Client: Which surface does this antibody Fv cover? The target is a bifunctional inhibitor/plant lipid transfer protein/seed storage helical domain-containing protein from Oryza brachyantha, possibly just one domain.

Target sequence: MIGECKKYEGWPAEPKVEPSEACCAVWQRANIPCLCAGVTEEKEKVWCMEKVVYVAKFCKKPLQPGYQCGSYTVPPVLGQ

Starting design: VH: QVQLQQSGPELVRPGVSVKISCKGSGYTFTSYWMHWVKQSHAESLEWIGVIYPRRQSANYNQKFKDKATMTVDISSSTAYLELARLTSEDSAIYYCAREIIEINGLDYWGQGTLVTVSS VL: DIVMTQTPKFLLVSAGDKVTITCKASQSTSNLFTWYQQKPGQSPKLLIYYASYRYTGVPDRFTGSGYGTDFTFTISTVQAEDLAVYFCQQDGYRSATFGGGTKVEIK

Structure prediction before any mutation:
């Protein structure tokens, strides 16, 4: 999705890789609605959305539970 | 069973350094972040910083940047806090606490290490 | 740095009373906000995360709410075992800050 974060978003879904400071800095400034507008079912074949959700949490700007990010629905919070 | 076991109490003279350990067990050490927290009295918790074991990097509270050094030894699943040039203001209980990023919370805490700085 | 203002500092209440504690952050923390309980002689324990979600095993009488800068923690019907100091915390990007604590005593 964002160039500095691209190496953390690829299939397969495992392992999750902790993003760099550069990725997190860019994520902190990201316009989430704008980025999510570009997420289609075709793009999900390239971008592993589970990893994108992980990157967002790691960088302390999470995609909120249930948020519709283009074609992708963010899962609920674990344990709720 | 997740446990964070800290090293025992320290009684030290002003001007020296002390190194506190925190051994994690019952979980994958590198999958969780480790925080250090200072408690000077019952109603005073101060965040010292967080260390990311897999990345082996840290973020410090600016107040503690010249006082504290956080390290990890992945092979022993142990986090360390070193406090430099101790003064009476450094007398406190020091906790390690693990963070699960999924819930943004410190779910397990060590038992605390009492540091007493006396002349 | 984010400054956390936690009020009140002290509450003396009777069992069954409602306890309300507030924290105000100097900057928005969104919902990255957490509440802890520390009983005498113990380490802190996680109660509420993401401002409003109860951690595993936390009784229903403990609730949290808020978003941005203003956060509230409530014990609906306080019990004798709830005697503790309660702390709020924001835990954001490269920074975390605890509130000044609230001592709750039951008479």
């Amino acid at each position: 999705m964002i160039g500095e974060c691209k190496k953390y978003e690829g299939w397969p879904a495992e392992p999750k890789v902790e993003p760099s400071e550069a990725c997190c800095a860019v994520w902190q400034r990201a316009n989430i609605p704008c980025l999510c507008a570009g997420v289609t079912e075709e793009k999900e074949k390239v971008w592993c959305m589970e990893k994108v959700v992980y990157v967002a949490k790691f960088c302390k700007k999470p995609l909120q539970p249930g948020y519709q990010c283009g074609s992708y629905t963010v899962p609920p919070v674990l344990g709720q | 069973q997740v446990q964070l076991q800290q090293s025992g109490p320290e009684l030290v003279r002003p001007g020296v350094s002390v190194k506190i350990s925190c051994k994690g067990s019952g979980y994958t050490f590198t999958s969780y972040w480790m925080h250090w927290v200072k408690q000077s009295h019952a109603e005073s918790l101060e965040w010292i910083g967080v260390i990311y074991p897999r990345r082996q990097s840290a973020n410090y509270n600016q107040k503690f940047k010249d006082k504290a050094t956080m390290t990890v030894d992945i092979s022993s699943s142990t986090a360390y806090l070193e406090l430099a040039r101790l003064t009476s203001e450094d007398s406190a209980i020091y906790y390690c606490a693990r963070e699960i990023i999924e819930i943004n919370g410190l779910d397990y805490w060590g038992q605390g290490t009492l540091v007493t700085v006396s002349s | 740095d984010i400054v956390m203002t936690q009020t009140p500092k002290f509450l003396l209440v009777s069992a069954g009373d409602k306890v309300t504690i507030t924290c105000k952050a100097s900057q928005s923390t969104s919902n990255l906000f957490t509440w802890y309980q520390q009983k005498p002689g113990q380490s802190p324990k996680l109660l509420i995360y993401y401002a409003s979600y109860r951690y595993t095993g936390v009784p229903d009488r403990f609730t949290g709410s808020g978003y941005g800068t203003d956060f509230t923690f409530t014990i609906s019907t306080v019990q004798a075992e709830d005697l503790a100091v309660y702390f709020c915390q924001q835990d954001g990007y490269r920074s975390a800050t605890f509130g000044g604590g609230t001592k709750v005593e039951i008479k």

Consultant: It covers helical residues around E21 and F58, plus loop residues including E18, K60, P62 and V77. Numbering is sequential along each chain, and residues without a heavy-chain or light-chain label are the target's. Every structure and outcome here is computed, not measured.

Client: Heavy-chain R55 hydrogen-bonds to P19's backbone and rests on F58. Heavy-chain E102 grazes K57, and light-chain Y49 grazes V77, L78 and Q80. Does heavy-chain R to M at position 55 and E to Q at position 102, with light-chain Y to N at position 49, weaken or strengthen binding?

Consultant: It greatly weakens predicted binding, leaving no reliable pose. Methionine cannot make arginine's hydrogen bond, but any of the mutations could be responsible.

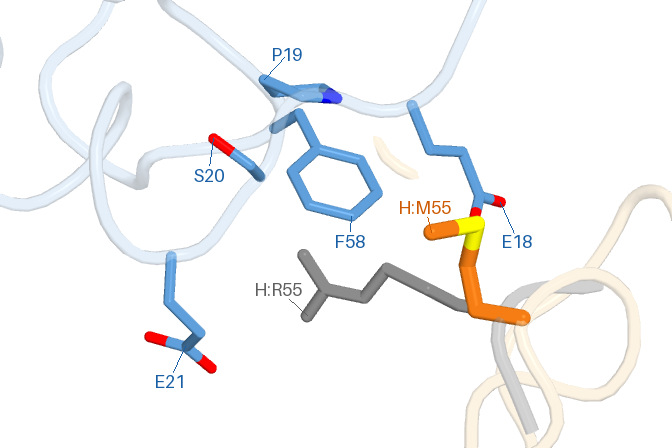
Heavy-chain R to M at position 55, overlaid on the earlier pose near P19 and F58, with the old side chain gray, the new orange and target residues blue. Throughout, dashed lines are the polar contacts of just the one model drawn; only those that persist from model to model count as bonds in the text.

Client: Heavy-chain E99 forms a salt bridge with K60. Is E to T at position 99 harmful or helpful?

Consultant: Very harmful, apparently: the prediction finds no convincing placement. Threonine is short and neutral, so K60 probably needs that charged partner.

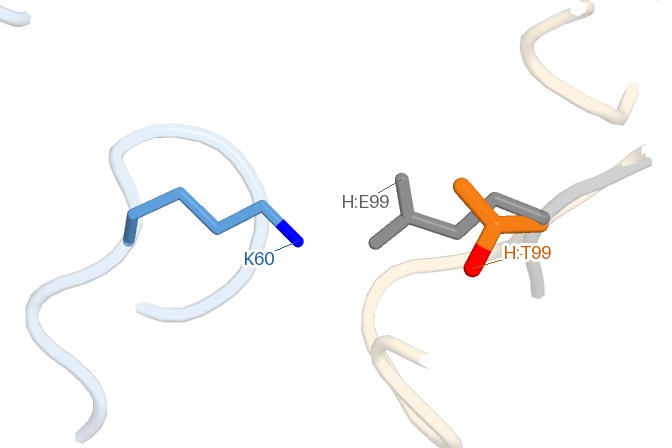
Heavy-chain E to T at position 99, overlaid on the earlier pose near K60.

Client: Light-chain N31 hydrogen-bonds to Q64. Characterise the outcome of N to F at position 31.

Consultant: Improved binding is predicted, and this becomes the working design. The ring lies against P62, Q64 and P65, while heavy-chain Y52 gains a hydrogen bond to E18. Prolines offer nonpolar surface, which likely repays the lost bond to Q64.

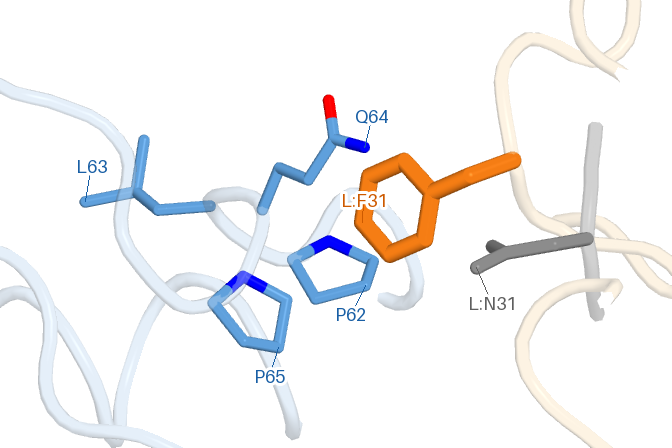
Light-chain N to F at position 31, beside P62, Q64 and P65.

Client: Besides that ring on the prolines, light-chain Y53 touches V77, and heavy-chain E102 skims K57. Tell me whether light-chain F to N at position 31 and Y to N at position 53, with heavy-chain E to D at position 102, leaves binding better or worse.

Consultant: Far worse than the working design in the prediction, with no dependable pose. Reversing the earlier gain plausibly contributes, as may losing a second ring.

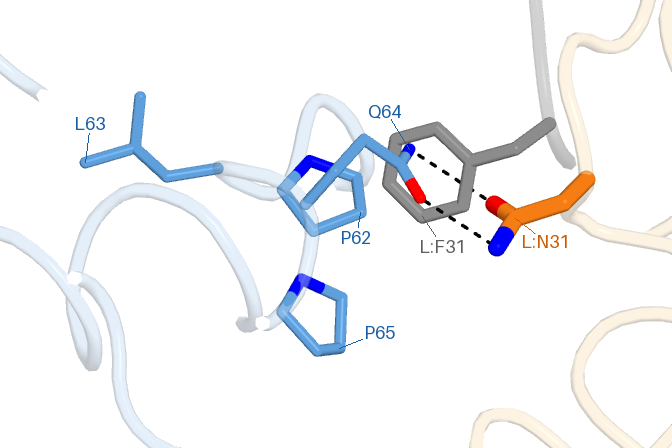
Light-chain F to N at position 31, beside P62, Q64 and P65.

Client: Does heavy-chain E to D at position 102 alone, at that faint K57 contact, weaken or strengthen binding?

Consultant: Neither; predicted binding is steady, so the working design stays. Aspartate forms a salt bridge with K57 without evident benefit. The previous mutant's failure therefore points toward its light-chain mutations.

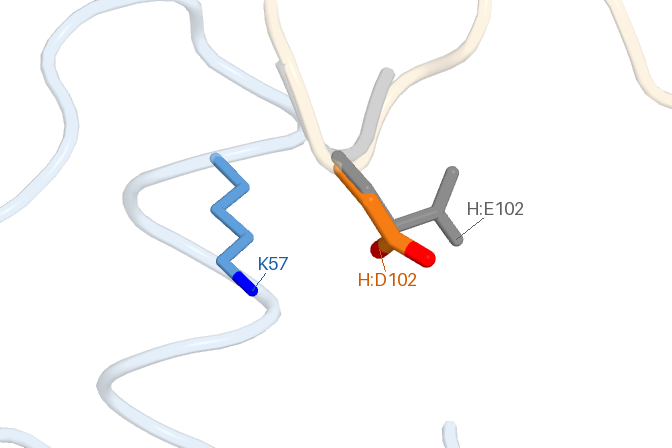
Heavy-chain E to D at position 102, beside K57.

Client: Heavy-chain I101 brushes K57 and F58, light-chain Y50 lies against P62, P65 and V77, and light-chain G92 skims K60. Is heavy-chain I to L at position 101, with light-chain Y to V at position 50 and G to N at position 92, harmful or helpful?

Consultant: Very harmful, the prediction suggests. Leucine settles against Y54, K57 and F58, and asparagine still skims K60, but valine loses both prolines and scarcely reaches V77. That lost coverage is the likeliest cause, though it is not isolated.

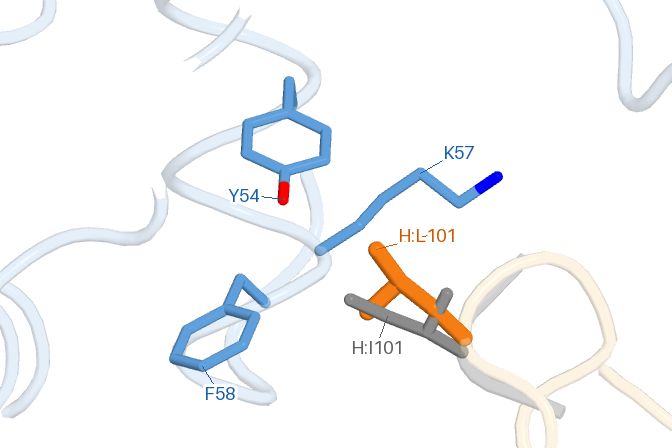
Heavy-chain I to L at position 101, beside Y54, K57 and F58.

Client: Heavy-chain Y52 hydrogen-bonds to E18 and presses against it and F58. Characterise the outcome of Y to D at position 52.

Consultant: Impaired binding is predicted. Aspartate makes no lasting contact, and heavy-chain R54 stops leaning on E18, although heavy-chain E102 gains a salt bridge with K57. A short acid probably suits the acidic E18 poorly.

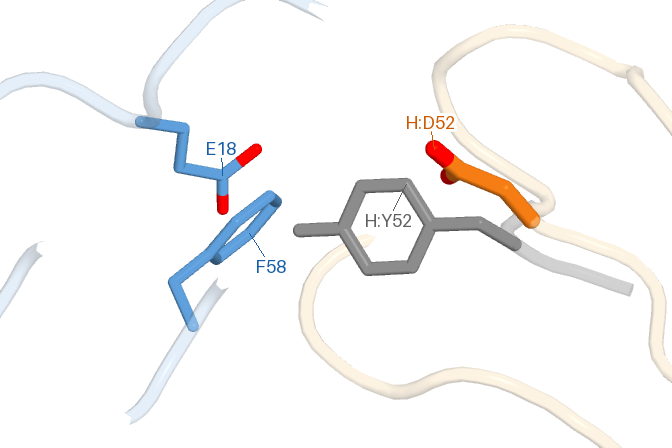
Heavy-chain Y to D at position 52, near E18 and F58.

Client: Heavy-chain I100 has no consistent target contact. Tell me whether I to N at position 100 leaves binding better or worse.

Consultant: Better, as modelled, and the working design takes it. Asparagine makes no consistent contact either. Heavy-chain E102 gains the K57 salt bridge, but that also appeared in a weaker mutant, so the contacts don't explain the gain.

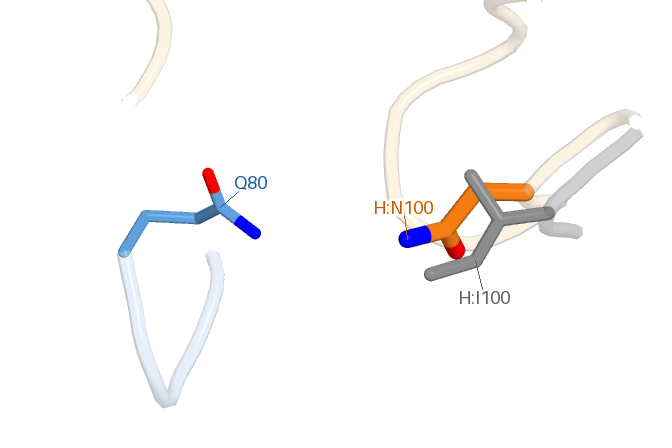
Heavy-chain I to N at position 100, with Q80 shown.

Client: Heavy-chain Y52 holds E18 and F58, heavy-chain E99 pairs with K60, and light-chain L32 touches P62. Does heavy-chain Y to H at position 52 and E to D at position 99, with light-chain L to W at position 32, weaken or strengthen binding?

Consultant: It sharply weakens predicted binding, and no trustworthy pose emerges. Aspartate may fall short of K60, histidine may fit poorly, or tryptophan may crowd P62; these cannot be separated.

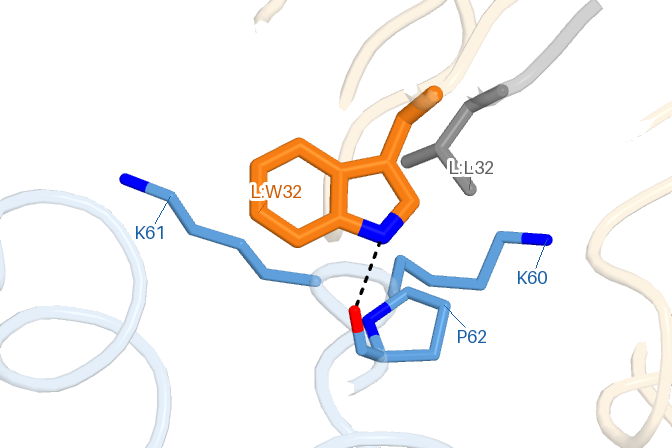
Light-chain L to W at position 32, near K60, K61 and P62.

Client: Heavy-chain W33 rests on F58 and K60, while light-chain T29 and F33 make no regular target contact. Is heavy-chain W to R at position 33, with light-chain T to I at position 29 and F to L at position 33, harmful or helpful?

Consultant: Helpful, apparently, in the prediction, and all three enter the working design. Arginine keeps both contacts and hydrogen-bonds to F58's backbone, despite K60's like charge nearby. The new light-chain residues stay off the target, while light-chain F31 gains L63. The backbone bond may help, but no mutation earns sole credit.

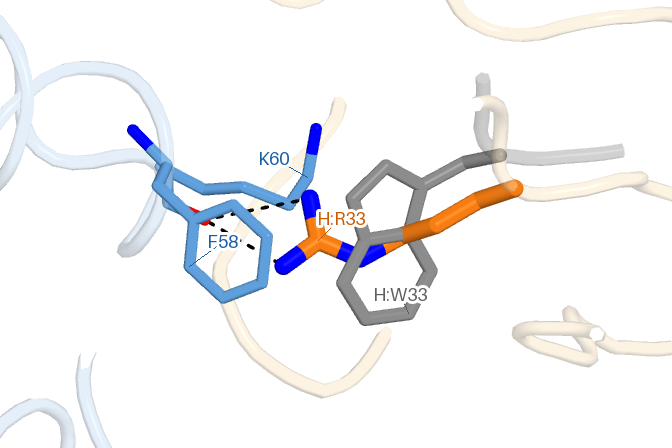
Heavy-chain W to R at position 33, beside F58 and K60.

Client: Heavy-chain R33 now holds F58 and K60, heavy-chain R54 forms a salt bridge with E18, and light-chain Y49 touches V77. Characterise the outcome of heavy-chain R to H at position 33 and R to P at position 54, with light-chain Y to W at position 49.

Consultant: Impaired binding is expected. Histidine touches F58 and bonds to E18, but loses K60 and the backbone bond. Tryptophan keeps V77. Proline hardly reaches E18, which heavy-chain Y52 releases and heavy-chain R55 picks up. That rearrangement seems a poor exchange.

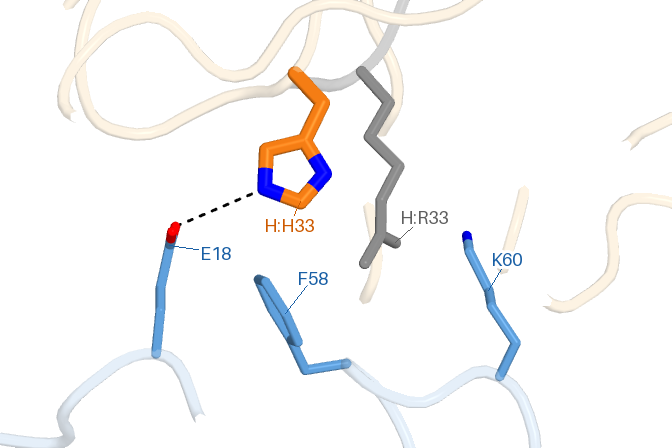
Heavy-chain R to H at position 33, near E18, F58 and K60.

Client: Light-chain Y93 hydrogen-bonds to E21 and lies against C24, Q28 and C59. Tell me whether Y to W at position 93 leaves binding better or worse.

Consultant: Neither; predicted binding looks about equal, and tyrosine stays. Tryptophan loses the E21 bond but keeps the rest and adds K60, so broader packing may compensate.

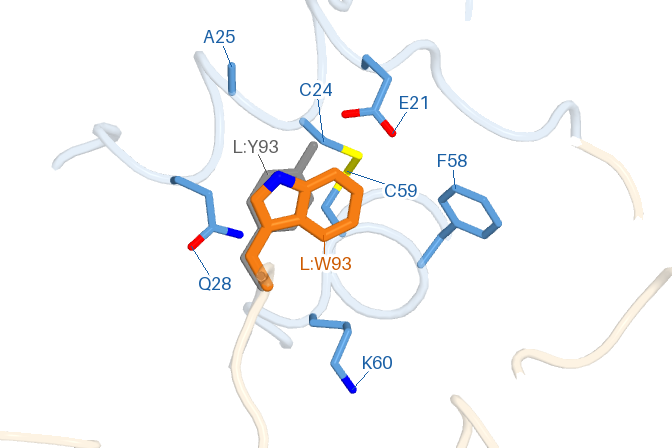
Light-chain Y to W at position 93, near E21, C24, Q28, C59 and K60.

Client: Heavy-chain R33 bonds to F58's backbone and leans on F58 and K60. Does R to Y at position 33 weaken or strengthen binding?

Consultant: It weakens predicted binding. Tyrosine touches only K60, and heavy-chain N104 loses its hydrogen bond to that lysine. Arginine's hold on F58 apparently outweighs any repulsion from K60.

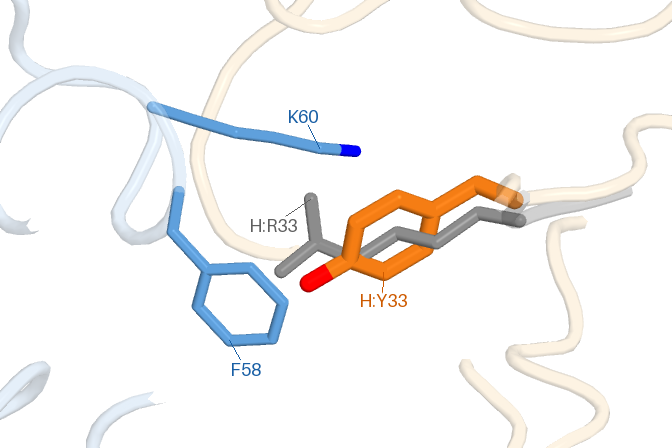
Heavy-chain R to Y at position 33, near F58 and K60.

Client: Light-chain F31 spans P62, L63, Q64 and P65. Is F to L at position 31 harmful or helpful?

Consultant: Harmful, apparently, in the model. Leucine retains only Q64. Since asparagine also fared worse here, the broad, flat ring probably matters more than hydrophobicity alone.

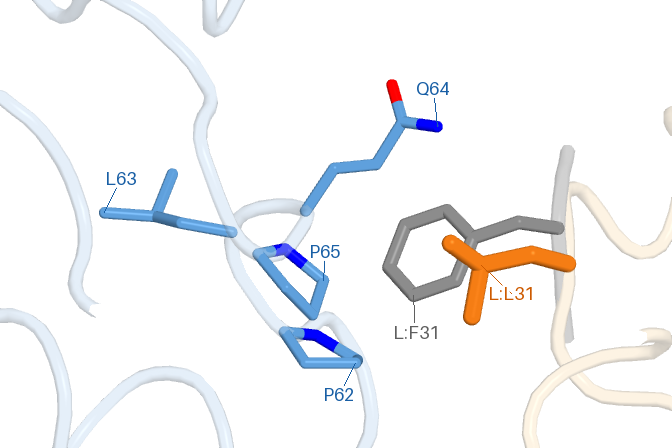
Light-chain F to L at position 31, beside P62, Q64 and P65.

Client: Heavy-chain R54 pairs with E18, light-chain Y49 touches V77, and light-chain Y50 covers P62, P65 and V77. Characterise the outcome of heavy-chain R to Y at position 54, with light-chain Y to V at position 49 and Y to F at position 50.

Consultant: Severely impaired binding is predicted. The new tyrosine only grazes E18, valine only grazes V77, and phenylalanine loses P62. Heavy-chain Y52 also releases E18. Losses at both ends of the site probably add up.

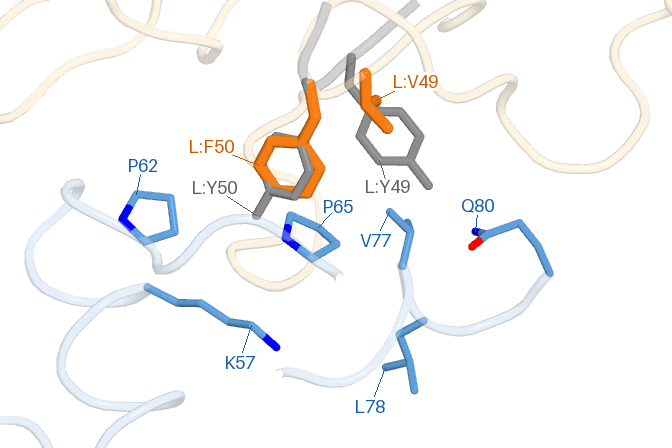
Light-chain Y to F at position 50 and Y to V at position 49, near P62, P65 and V77.

Client: Which design comes out best?

Consultant: The one with heavy-chain R33 and N100 and light-chain I29, F31 and L33. It is predicted to bind far better than the start, with a confidently modelled interface.

Final design: VH: QVQLQQSGPELVRPGVSVKISCKGSGYTFTSYRMHWVKQSHAESLEWIGVIYPRRQSANYNQKFKDKATMTVDISSSTAYLELARLTSEDSAIYYCARENIEINGLDYWGQGTLVTVSS VL: DIVMTQTPKFLLVSAGDKVTITCKASQSISFLLTWYQQKPGQSPKLLIYYASYRYTGVPDRFTGSGYGTDFTFTISTVQAEDLAVYFCQQDGYRSATFGGGTKVEIK

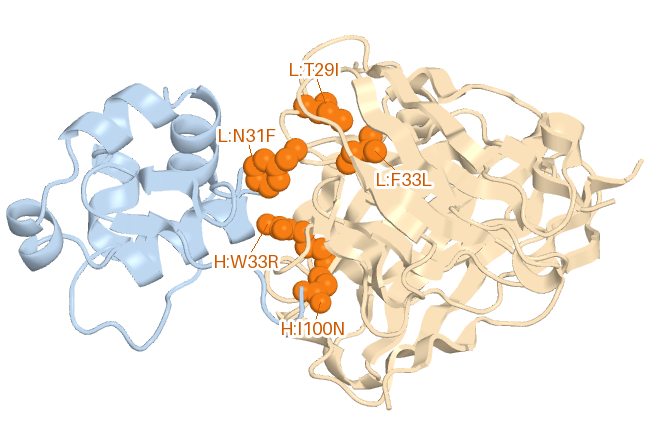
The final complex, with the target pale blue, the binder pale orange and side chains that differ from the start as orange spheres.

Client: What does this target want from a binder?

Consultant: The predictions favor surrounding K60 with acidic and polar partners: heavy-chain E99 and N104, and light-chain D91. They favor heavy-chain R33 against F58, heavy-chain Y52 beside E18, and light-chain F31 across the prolines. Either tyrosine or tryptophan serves at light-chain position 93, and either acid at heavy-chain position 102.

They also support keeping heavy-chain R54 and R55 near E18, and light-chain Y49, Y50 and Y53 around V77, though these changed only in combinations. They argue against removing the charge at heavy-chain position 99, putting a short acid beside E18, or shrinking the rings that cover the prolines.